# Varying an antibody Fv against P56860

The target is the protein with UniProt accession P56860, and the binder is an antibody Fv made of VH and VL chains.

Target sequence: MMTAEVRTPEQGGGPLTTEPRAPRSAPGHADASAPAFGPETDPRDIIRWALAAHPDLLMPSAFNLNGVVLLDLAAQAGYRGEVVFVDTGYHFPETLATRDRLESRYPELTFVTLNAGASPDDGQTPPDLYASDPDACCAARKVDPLQRYLKEQGPSALLNARSRDQASTRADIPFVEEGGARRRVNPLAHWTREQLEAYAAEHDLPVNPLYFDGFLSIGCWPCTRAVKPGEDARAGRWAGKGKTECGLWQGENKL

Starting Fv: VH: QVQLVQSGAEVKKPGASVKLSCKASGYTFTMYYINWVRQAPGKGLEWIARINPWSGSTYYNEKFKGRATLTADKSTSTAYMQLSSLRSEDTAVYFCARDLYYYGMDVWGQGTTVTVSS VL: DIVMTQSPSSLSASVGDRVTITCKASQDIMNYVAWYQQKPGKAPKALIYAASSLQSGVPDRFTGSGSGTDFTLTISSLQPEDFADYFCQQYWSYPYTFGGGTKVEIK

Predicted starting complex, target first:
Amino acid sequence: MMTAEVRTPEQGGGPLTTEPRAPRSAPGHADASAPAFGPETDPRDIIRWALAAHPDLLMPSAFNLNGVVLLDLAAQAGYRGEVVFVDTGYHFPETLATRDRLESRYPELTFVTLNAGASPDDGQTPPDLYASDPDACCAARKVDPLQRYLKEQGPSALLNARSRDQASTRADIPFVEEGGARRRVNPLAHWTREQLEAYAAEHDLPVNPLYFDGFLSIGCWPCTRAVKPGEDARAGRWAGKGKTECGLWQGENKL
Amino acid sequence: QVQLVQSGAEVKKPGASVKLSCKASGYTFTMYYINWVRQAPGKGLEWIARINPWSGSTYYNEKFKGRATLTADKSTSTAYMQLSSLRSEDTAVYFCARDLYYYGMDVWGQGTTVTVSS
Amino acid sequence: DIVMTQSPSSLSASVGDRVTITCKASQDIMNYVAWYQQKPGKAPKALIYAASSLQSGVPDRFTGSGSGTDFTLTISSLQPEDFADYFCQQYWSYPYTFGGGTKVEIK
């Protein structure tokens, strides 16, 4: 069983005991069709609709720029649920510090950290799997822990921070994705990077400082480099490995 | 080689304003927050505010909100603090310090003495 | 505001002594504690970040420890240049706050 840690900044202390949540099988607004959202729809209106339709809504986050902006918009729109983060053991210190600053800032939210288990030095996982087989590394340390948690919790929908401007592989992301185990809601689908940056600046959001030093798409330290001028924002991910997306958004593994 | 060089000492009368500068060199100015901290004679350290030089976004200690104003000029790599409606209890050494969040305030300026007296 | 209670306020020690300074936070701040050294008329110098990590160029006789609410700075073998004031500081949440300081005097 994967351990999950819940913290509340107001009370301090180390990790709180984690309790498995009862499955959220109770009906909210049953499977109502989404309104016709457009490029100028306020993301908060999309989030408010999602909350009304899905009281069991959960928000996975890696605390990149999109994720931080979504978190603030969701808090404003009345989200009071869980923010679920997977600690792969490979995150930059700056990423972990961004999580901690967000926990301190949003005491009304429940931050859940899923530990991927064994570190690179545990004798069970090859220490260089990220180099030799990045798909297997991502599956073991990120995708599988999150999928197990989501199956255990059973949310009817997820609140995701994806936008079409992030990469060419995301160019057609809708506001609401049907299918799979659960509905996926993308309130930022039509926001540009410039809109996200402007929002973060206006609201003084804690943004990973590596983002401003050319790290436009930040993942785990073994697979991330600064992006050269003119490159796609995700070009710094898995450079030279032929990989452009984590398995979280692919095929049957979609959140 | 990383340096924060602050402006020179100031003597002011009560009710005046002062604008202090903090010039950064040897690093990417927009990557680090700039904090302002003061120390009254024989007293401890008091955090005033900080600015993100990239965005211009600020956060103020409530004690100074409405009197302190932080700005940054990316083209000169210089941060500024203006403190208005000065009182004798504002007599202190004012420091700027950069931080990279997780890594704390790792580099400090030399300090600027502000004396407020009638 | 998070109160940082630092003790002792002063101490006297000889060269070679082990010196311990404590700092207690009014709430859990994880490891978001820094320690600074300040000599008379000088700016603070960073020693420790994240409760236990040495800043660049700081001698390894300086050791930070603790998490949650209780934090300690230890100087394992006091040197003549270690005569100074020492401050803890939390950076978990705004406003950032400092301990009251500890004056370390060399006998």

The site is mostly helical and joins two stretches of the target, Pro93 to Ser104 and Glu197 to Phe212. Both mix nonpolar surface with charged side chains, including Glu94, Asp100, Arg101 and the loop residue Asp204. Numbering runs sequentially along each chain and follows no antibody convention.

All structures and binding outcomes here are computed, and none has been checked by experiment. Each round modifies the current lead, the best design so far.

## Round 1: VH Ser55

With glycine in place of VH Ser55, the Fv is predicted to bind better. Serine in this CDR-H2 position rests against target Ala201, which glycine only grazes. The pose shifts: VH Tyr33 and Asn52 gain hydrogen bonds to target Asp204, VH Met31 moves from target Asp213 to Phe212, and VL Tyr94 loses its hydrogen bond to target Arg101. Removing the side chain may let the loop settle more comfortably. Gly55 is carried forward.

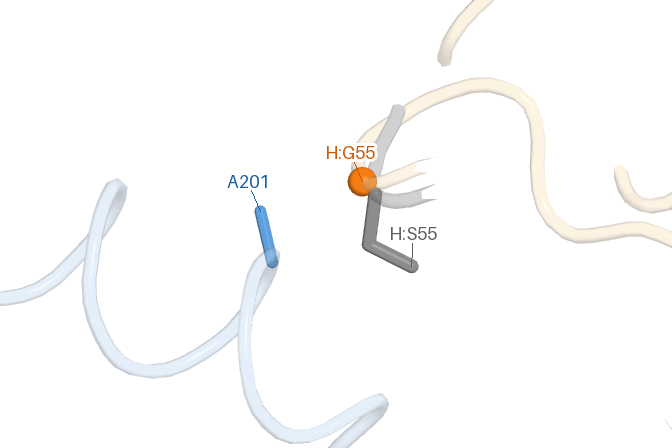
Glycine in place of VH Ser55 near target Ala201, with the old binder laid onto the new pose, the old residue gray, the new one orange and the target blue. Here and below, any dashes link polar atoms that lie close in one sampled model; the text follows the consensus of the predictions, so the two can differ.

## Round 2: VH Tyr102

Valine in place of VH Tyr102 leaves predicted binding about the same. This CDR-H3 tyrosine lies against target Pro93, Glu94 and Ala97, whereas valine reaches only Ala97. Some contacts elsewhere also go, including the hydrogen bond from VH Tyr33 to target Asp204. The ring appears dispensable despite its reach, but the current lead stays.

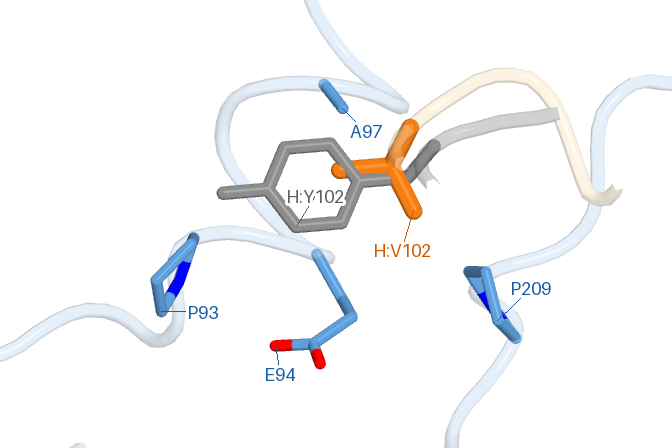
Valine in place of VH Tyr102, with target Pro93, Glu94, Ala97 and Pro209.

## Round 3: VH Tyr101

Threonine in place of VH Tyr101 is strongly disfavored by the calculation. The tyrosine, also in CDR-H3, contacts target Ala97, Arg101 and Pro209 and hydrogen-bonds to Thr98. The variant cannot be placed reliably on the target. Threonine retains a hydroxyl but is probably too short to fill this space, and it is dropped.

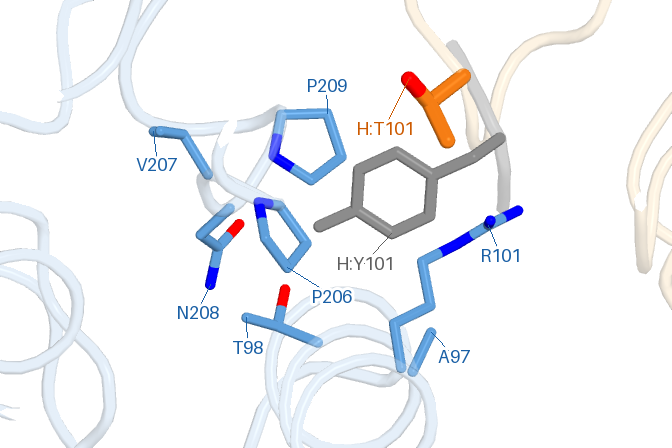
Threonine in place of VH Tyr101, with target Ala97, Thr98, Arg101 and Pro206 through Pro209.

## Round 4: VL Tyr32

With glutamate in place of VL Tyr32, the modelled interface deteriorates sharply. The CDR-L1 tyrosine sits against target Ala97 and Asp100 and hydrogen-bonds to the latter. Glutamate yields no dependable pose, plausibly because it removes the ring and brings a negative charge toward Asp100. The tyrosine stays.

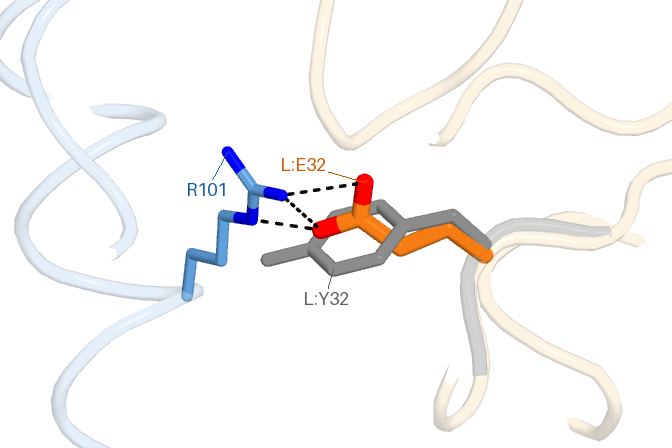
Glutamate in place of VL Tyr32, with target Arg101 and the old binder laid onto the new pose.

## Round 5: VL Tyr96

Serine in place of VL Tyr96 is neither favored nor disfavored by the calculation. In the current lead this CDR-L3 tyrosine has no persistent target contact, and serine makes none either. Elsewhere, VH Ser57 gains a hydrogen bond to target Asp204 and VH Tyr101 gains contacts with target Leu205 and Pro206, while VH Tyr102 leaves target Glu94. The serine is not kept.

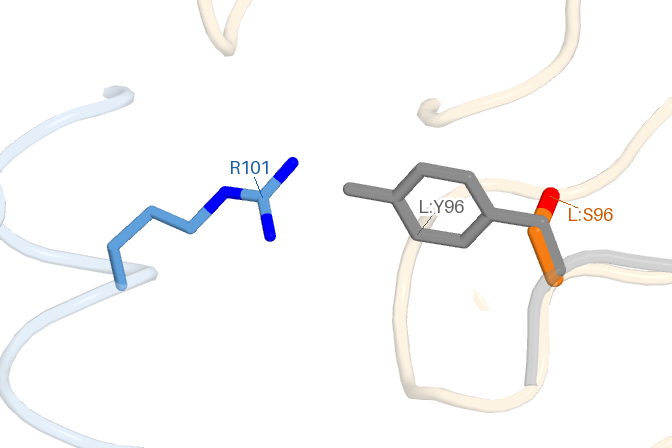
Serine in place of VL Tyr96, with target Arg101.

## Round 6: VH Tyr103

The variant with phenylalanine in place of VH Tyr103 is predicted to bind far worse. This CDR-H3 tyrosine touches target Glu94 and Pro209 and hydrogen-bonds to Glu94, while the variant has no trustworthy pose. Only the hydroxyl is removed, which suggests that its bond to the carboxylate is an important anchor. The current lead is unchanged.

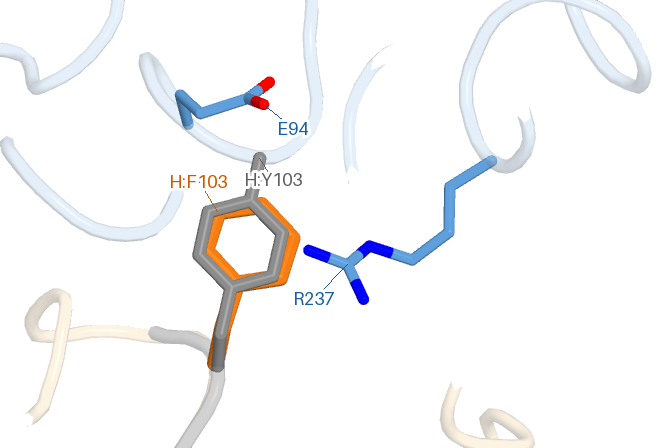
Phenylalanine in place of VH Tyr103, with target Glu94 and Arg237 and the old binder laid onto the new pose.

## Round 7: VH Tyr101

With tryptophan in place of VH Tyr101, the modelled interface improves. Tryptophan keeps the packing against target Ala97 and Arg101 but gives up Pro209 and the hydrogen bond to Thr98. VH Ser57 gains a hydrogen bond to target Asp204. Taken with the threonine result, this suggests that a broad aromatic face matters more here than a hydroxyl. Trp101 joins the current lead.

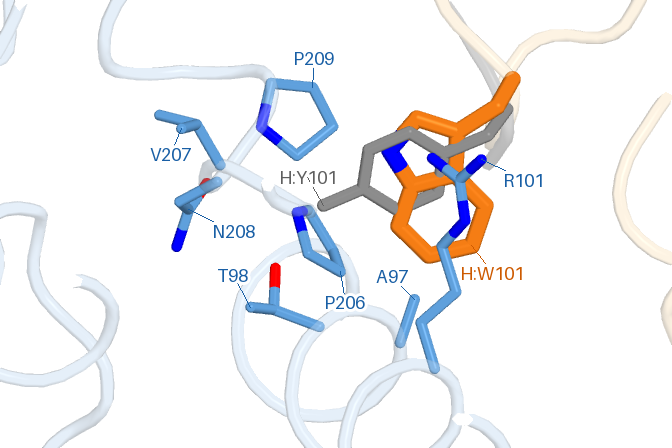
Tryptophan in place of VH Tyr101, with target Ala97, Thr98, Arg101 and Pro206 through Pro209.

## Round 8: VH Tyr102 and Tyr103

Arginine in place of VH Tyr102, together with phenylalanine in place of VH Tyr103, is expected to reduce affinity greatly. The tyrosines cover target Pro93, Glu94, Ala97 and Pro209, and without them no reliable pose emerges. Losing the Tyr103 hydroxyl could be enough, as in round 6, so this pair says little about arginine. Neither substitution is kept.

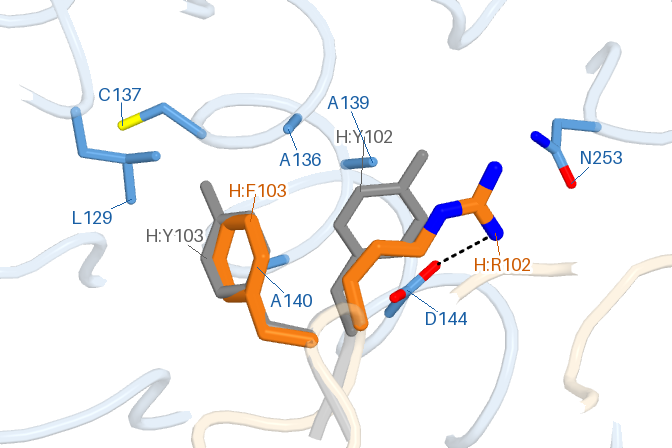
Arginine and phenylalanine in place of VH Tyr102 and Tyr103, with the old binder laid onto the new pose and target residues including Leu129, Ala136, Ala140 and Asp144.

## Round 9: VH Tyr33 and Leu100

Aspartate in place of VH Tyr33 and tryptophan in place of VH Leu100 are, together, heavily disfavored by the calculation. Tyr33 in CDR-H1 hydrogen-bonds to target Arg101 and Asp204, and Leu100 in CDR-H3 lies against target Pro209 and Phe212. The variant's placement is uncertain. Aspartate may repel Asp204 and tryptophan may be too bulky, but their effects cannot be separated. Both are dropped.

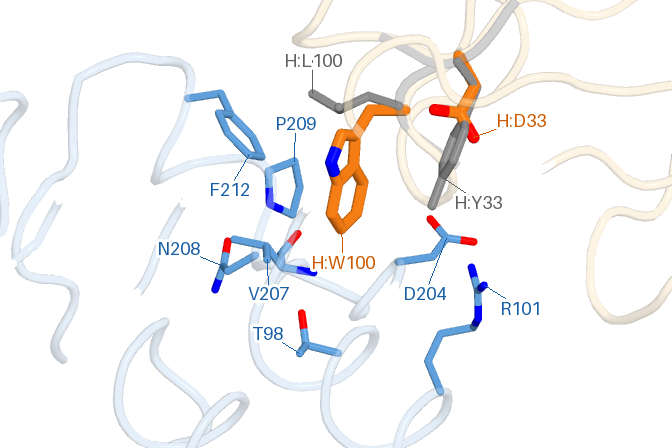
Aspartate in place of VH Tyr33 and tryptophan in place of VH Leu100, with target residues including Arg101, Asp204, Pro209 and Phe212.

## Round 10: VH Leu100 and VL Met30

Methionine in place of VH Leu100, combined with lysine in place of VL Met30, is expected to enhance affinity. The flexible methionine preserves leucine's nonpolar contacts with target Pro209 and Phe212. In CDR-L1, lysine still lies against target Asp100 and adds a salt bridge to it. That charge pairing is a plausible contributor, although neither substitution is tested alone. Both are carried forward.

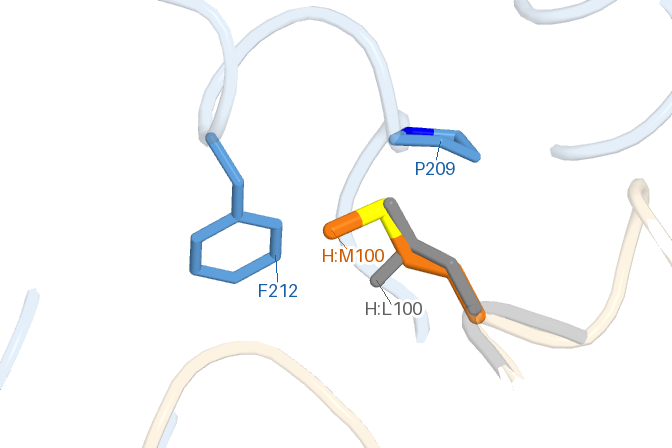
Methionine in place of VH Leu100, with target Pro209 and Phe212.

## Round 11: VH Gly55

With asparagine in place of VH Gly55, the Fv is predicted to bind much worse. Glycine only brushes target Ala201, and asparagine leaves the complex without a well-defined pose. Since both serine and asparagine rank below glycine, this position may lack room for a side chain or need glycine's backbone freedom. Gly55 remains.

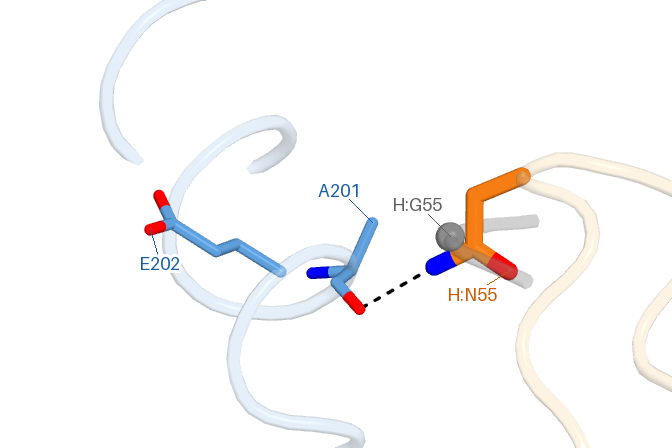
Asparagine in place of VH Gly55, with target Ala201 and Glu202.

## Round 12: VH Tyr102

Arginine in place of VH Tyr102, now on its own, makes the modelled interface deteriorate greatly. It retains contact with target Pro93 and Ala97 but loses Glu94, forming no salt bridge despite the opposite charges. VH Tyr33 loses its bond to target Asp204, and VH Trp54 leaves target Glu197 and Val207.

Although VH Trp101 gains contact with target Asp100, like charges draw together: VH Arg50 nears target Arg101, and VL Lys30 nears target Arg7. Because valine is tolerated here, the likely cause is disruption by arginine more than loss of the ring. The substitution is dropped.

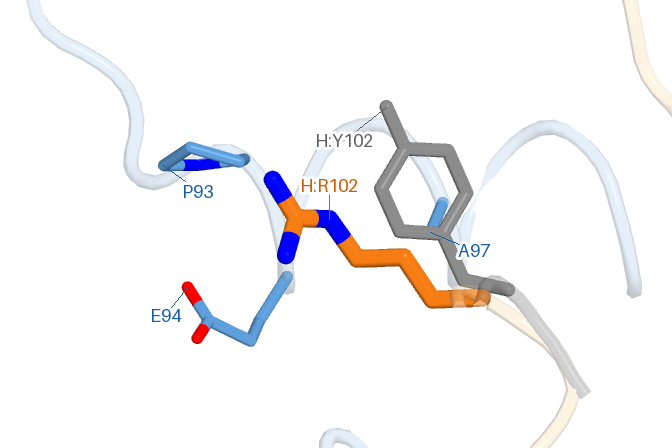
Arginine in place of VH Tyr102, with target Pro93, Glu94 and Ala97 and the old binder laid onto the new pose.

## Round 13: VH Met31

Tyrosine in place of VH Met31 is favored by the calculation. Both residues contact target Phe212 from CDR-H1, so the contact pattern alone does not explain the gain. An aromatic ring may fit the phenylalanine more snugly than a flexible chain does. Tyr31 enters the current lead.

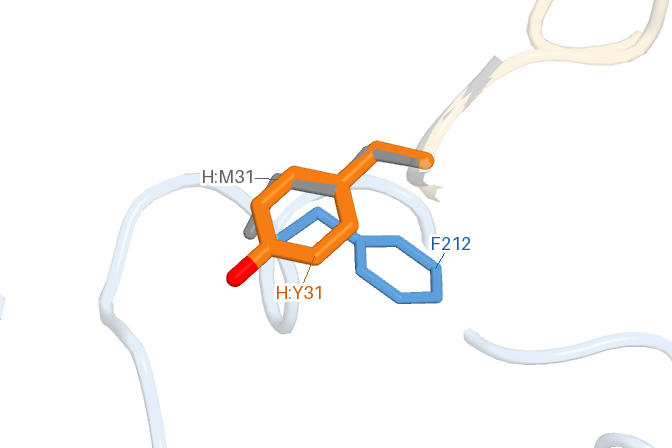
Tyrosine in place of VH Met31, with target Phe212.

## Round 14: VL Tyr32

Arginine in place of VL Tyr32 is expected to reduce affinity severely. Tyrosine packs against target Ala97 and hydrogen-bonds to Asp100, whereas arginine gives no credible pose, even though its charge complements the aspartate. With both charges disfavored here, the tyrosine's shape and hydroxyl are probably what count, and it is retained.

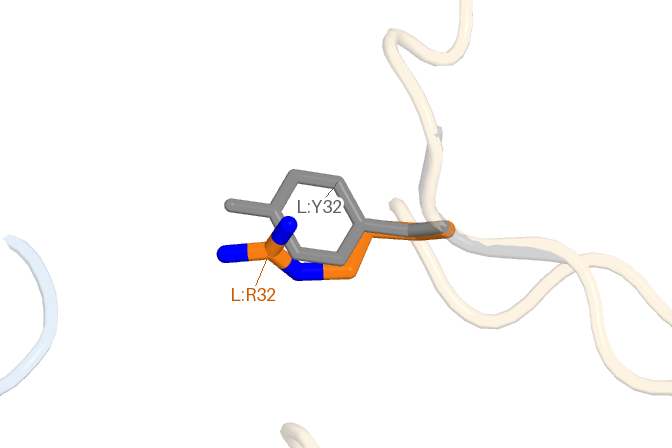
Arginine in place of VL Tyr32, with the old binder laid onto the new pose and no target residue close enough to draw.

## Round 15: VH Trp54

The variant with methionine in place of VH Trp54 is predicted to bind worse. This CDR-H2 tryptophan spans target Glu197, Ala200, Ala201, Val207 and Phe212, while methionine reaches only Ala201 and Phe212. A hydrogen bond gained between VH Ser57 and target Asp204 apparently cannot offset the lost coverage. Trp54 stays.

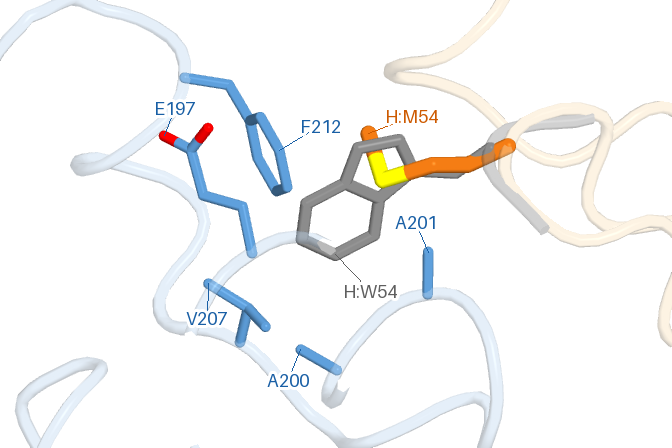
Methionine in place of VH Trp54, with target Glu197, Ala200, Ala201, Val207 and Phe212.

## The best design

The lead from round 13 ranks highest and is predicted to bind far better than the start. It carries VH Tyr31, Gly55, Met100 and Trp101, along with VL Lys30.

Final Fv: VH: QVQLVQSGAEVKKPGASVKLSCKASGYTFTYYYINWVRQAPGKGLEWIARINPWGGSTYYNEKFKGRATLTADKSTSTAYMQLSSLRSEDTAVYFCARDMWYYGMDVWGQGTTVTVSS VL: DIVMTQSPSSLSASVGDRVTITCKASQDIKNYVAWYQQKPGKAPKALIYAASSLQSGVPDRFTGSGSGTDFTLTISSLQPEDFADYFCQQYWSYPYTFGGGTKVEIK

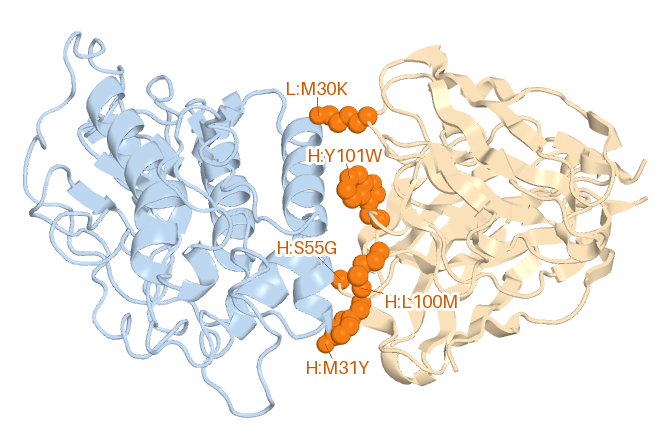
The final complex, with the target pale blue, the binder pale orange and side chains that differ from the start as orange spheres.

## What this target wants from a binder

Along the target stretch from Pro93 to Ser104, the predictions favor aromatics with distinct roles: a broad ring at VH 101 against Ala97 and Arg101, tyrosine at VH 103 bonding to Glu94, and tyrosine at VL 32 bonding to Asp100.

On the other stretch, they favor tryptophan at VH 54 and tyrosine at VH 31 around target Phe212, with glycine at VH 55 beside target Ala201. VH Tyr33, Arg50 and Asn52 supply polar partners for target Asp204, though none is varied alone. Methionine at VH 100 and lysine at VL 30 are favored as a pair.

The calculation tolerates valine at VH 102 and serine at VL 96. It argues against shrinking VH 54 or 101, adding a side chain at VH 55 and removing the hydroxyl at VH 103. It also disfavors either charge at VL 32 and arginine at VH 102, so a nearby acid on the target is not reason enough to trade a tyrosine for a positive charge.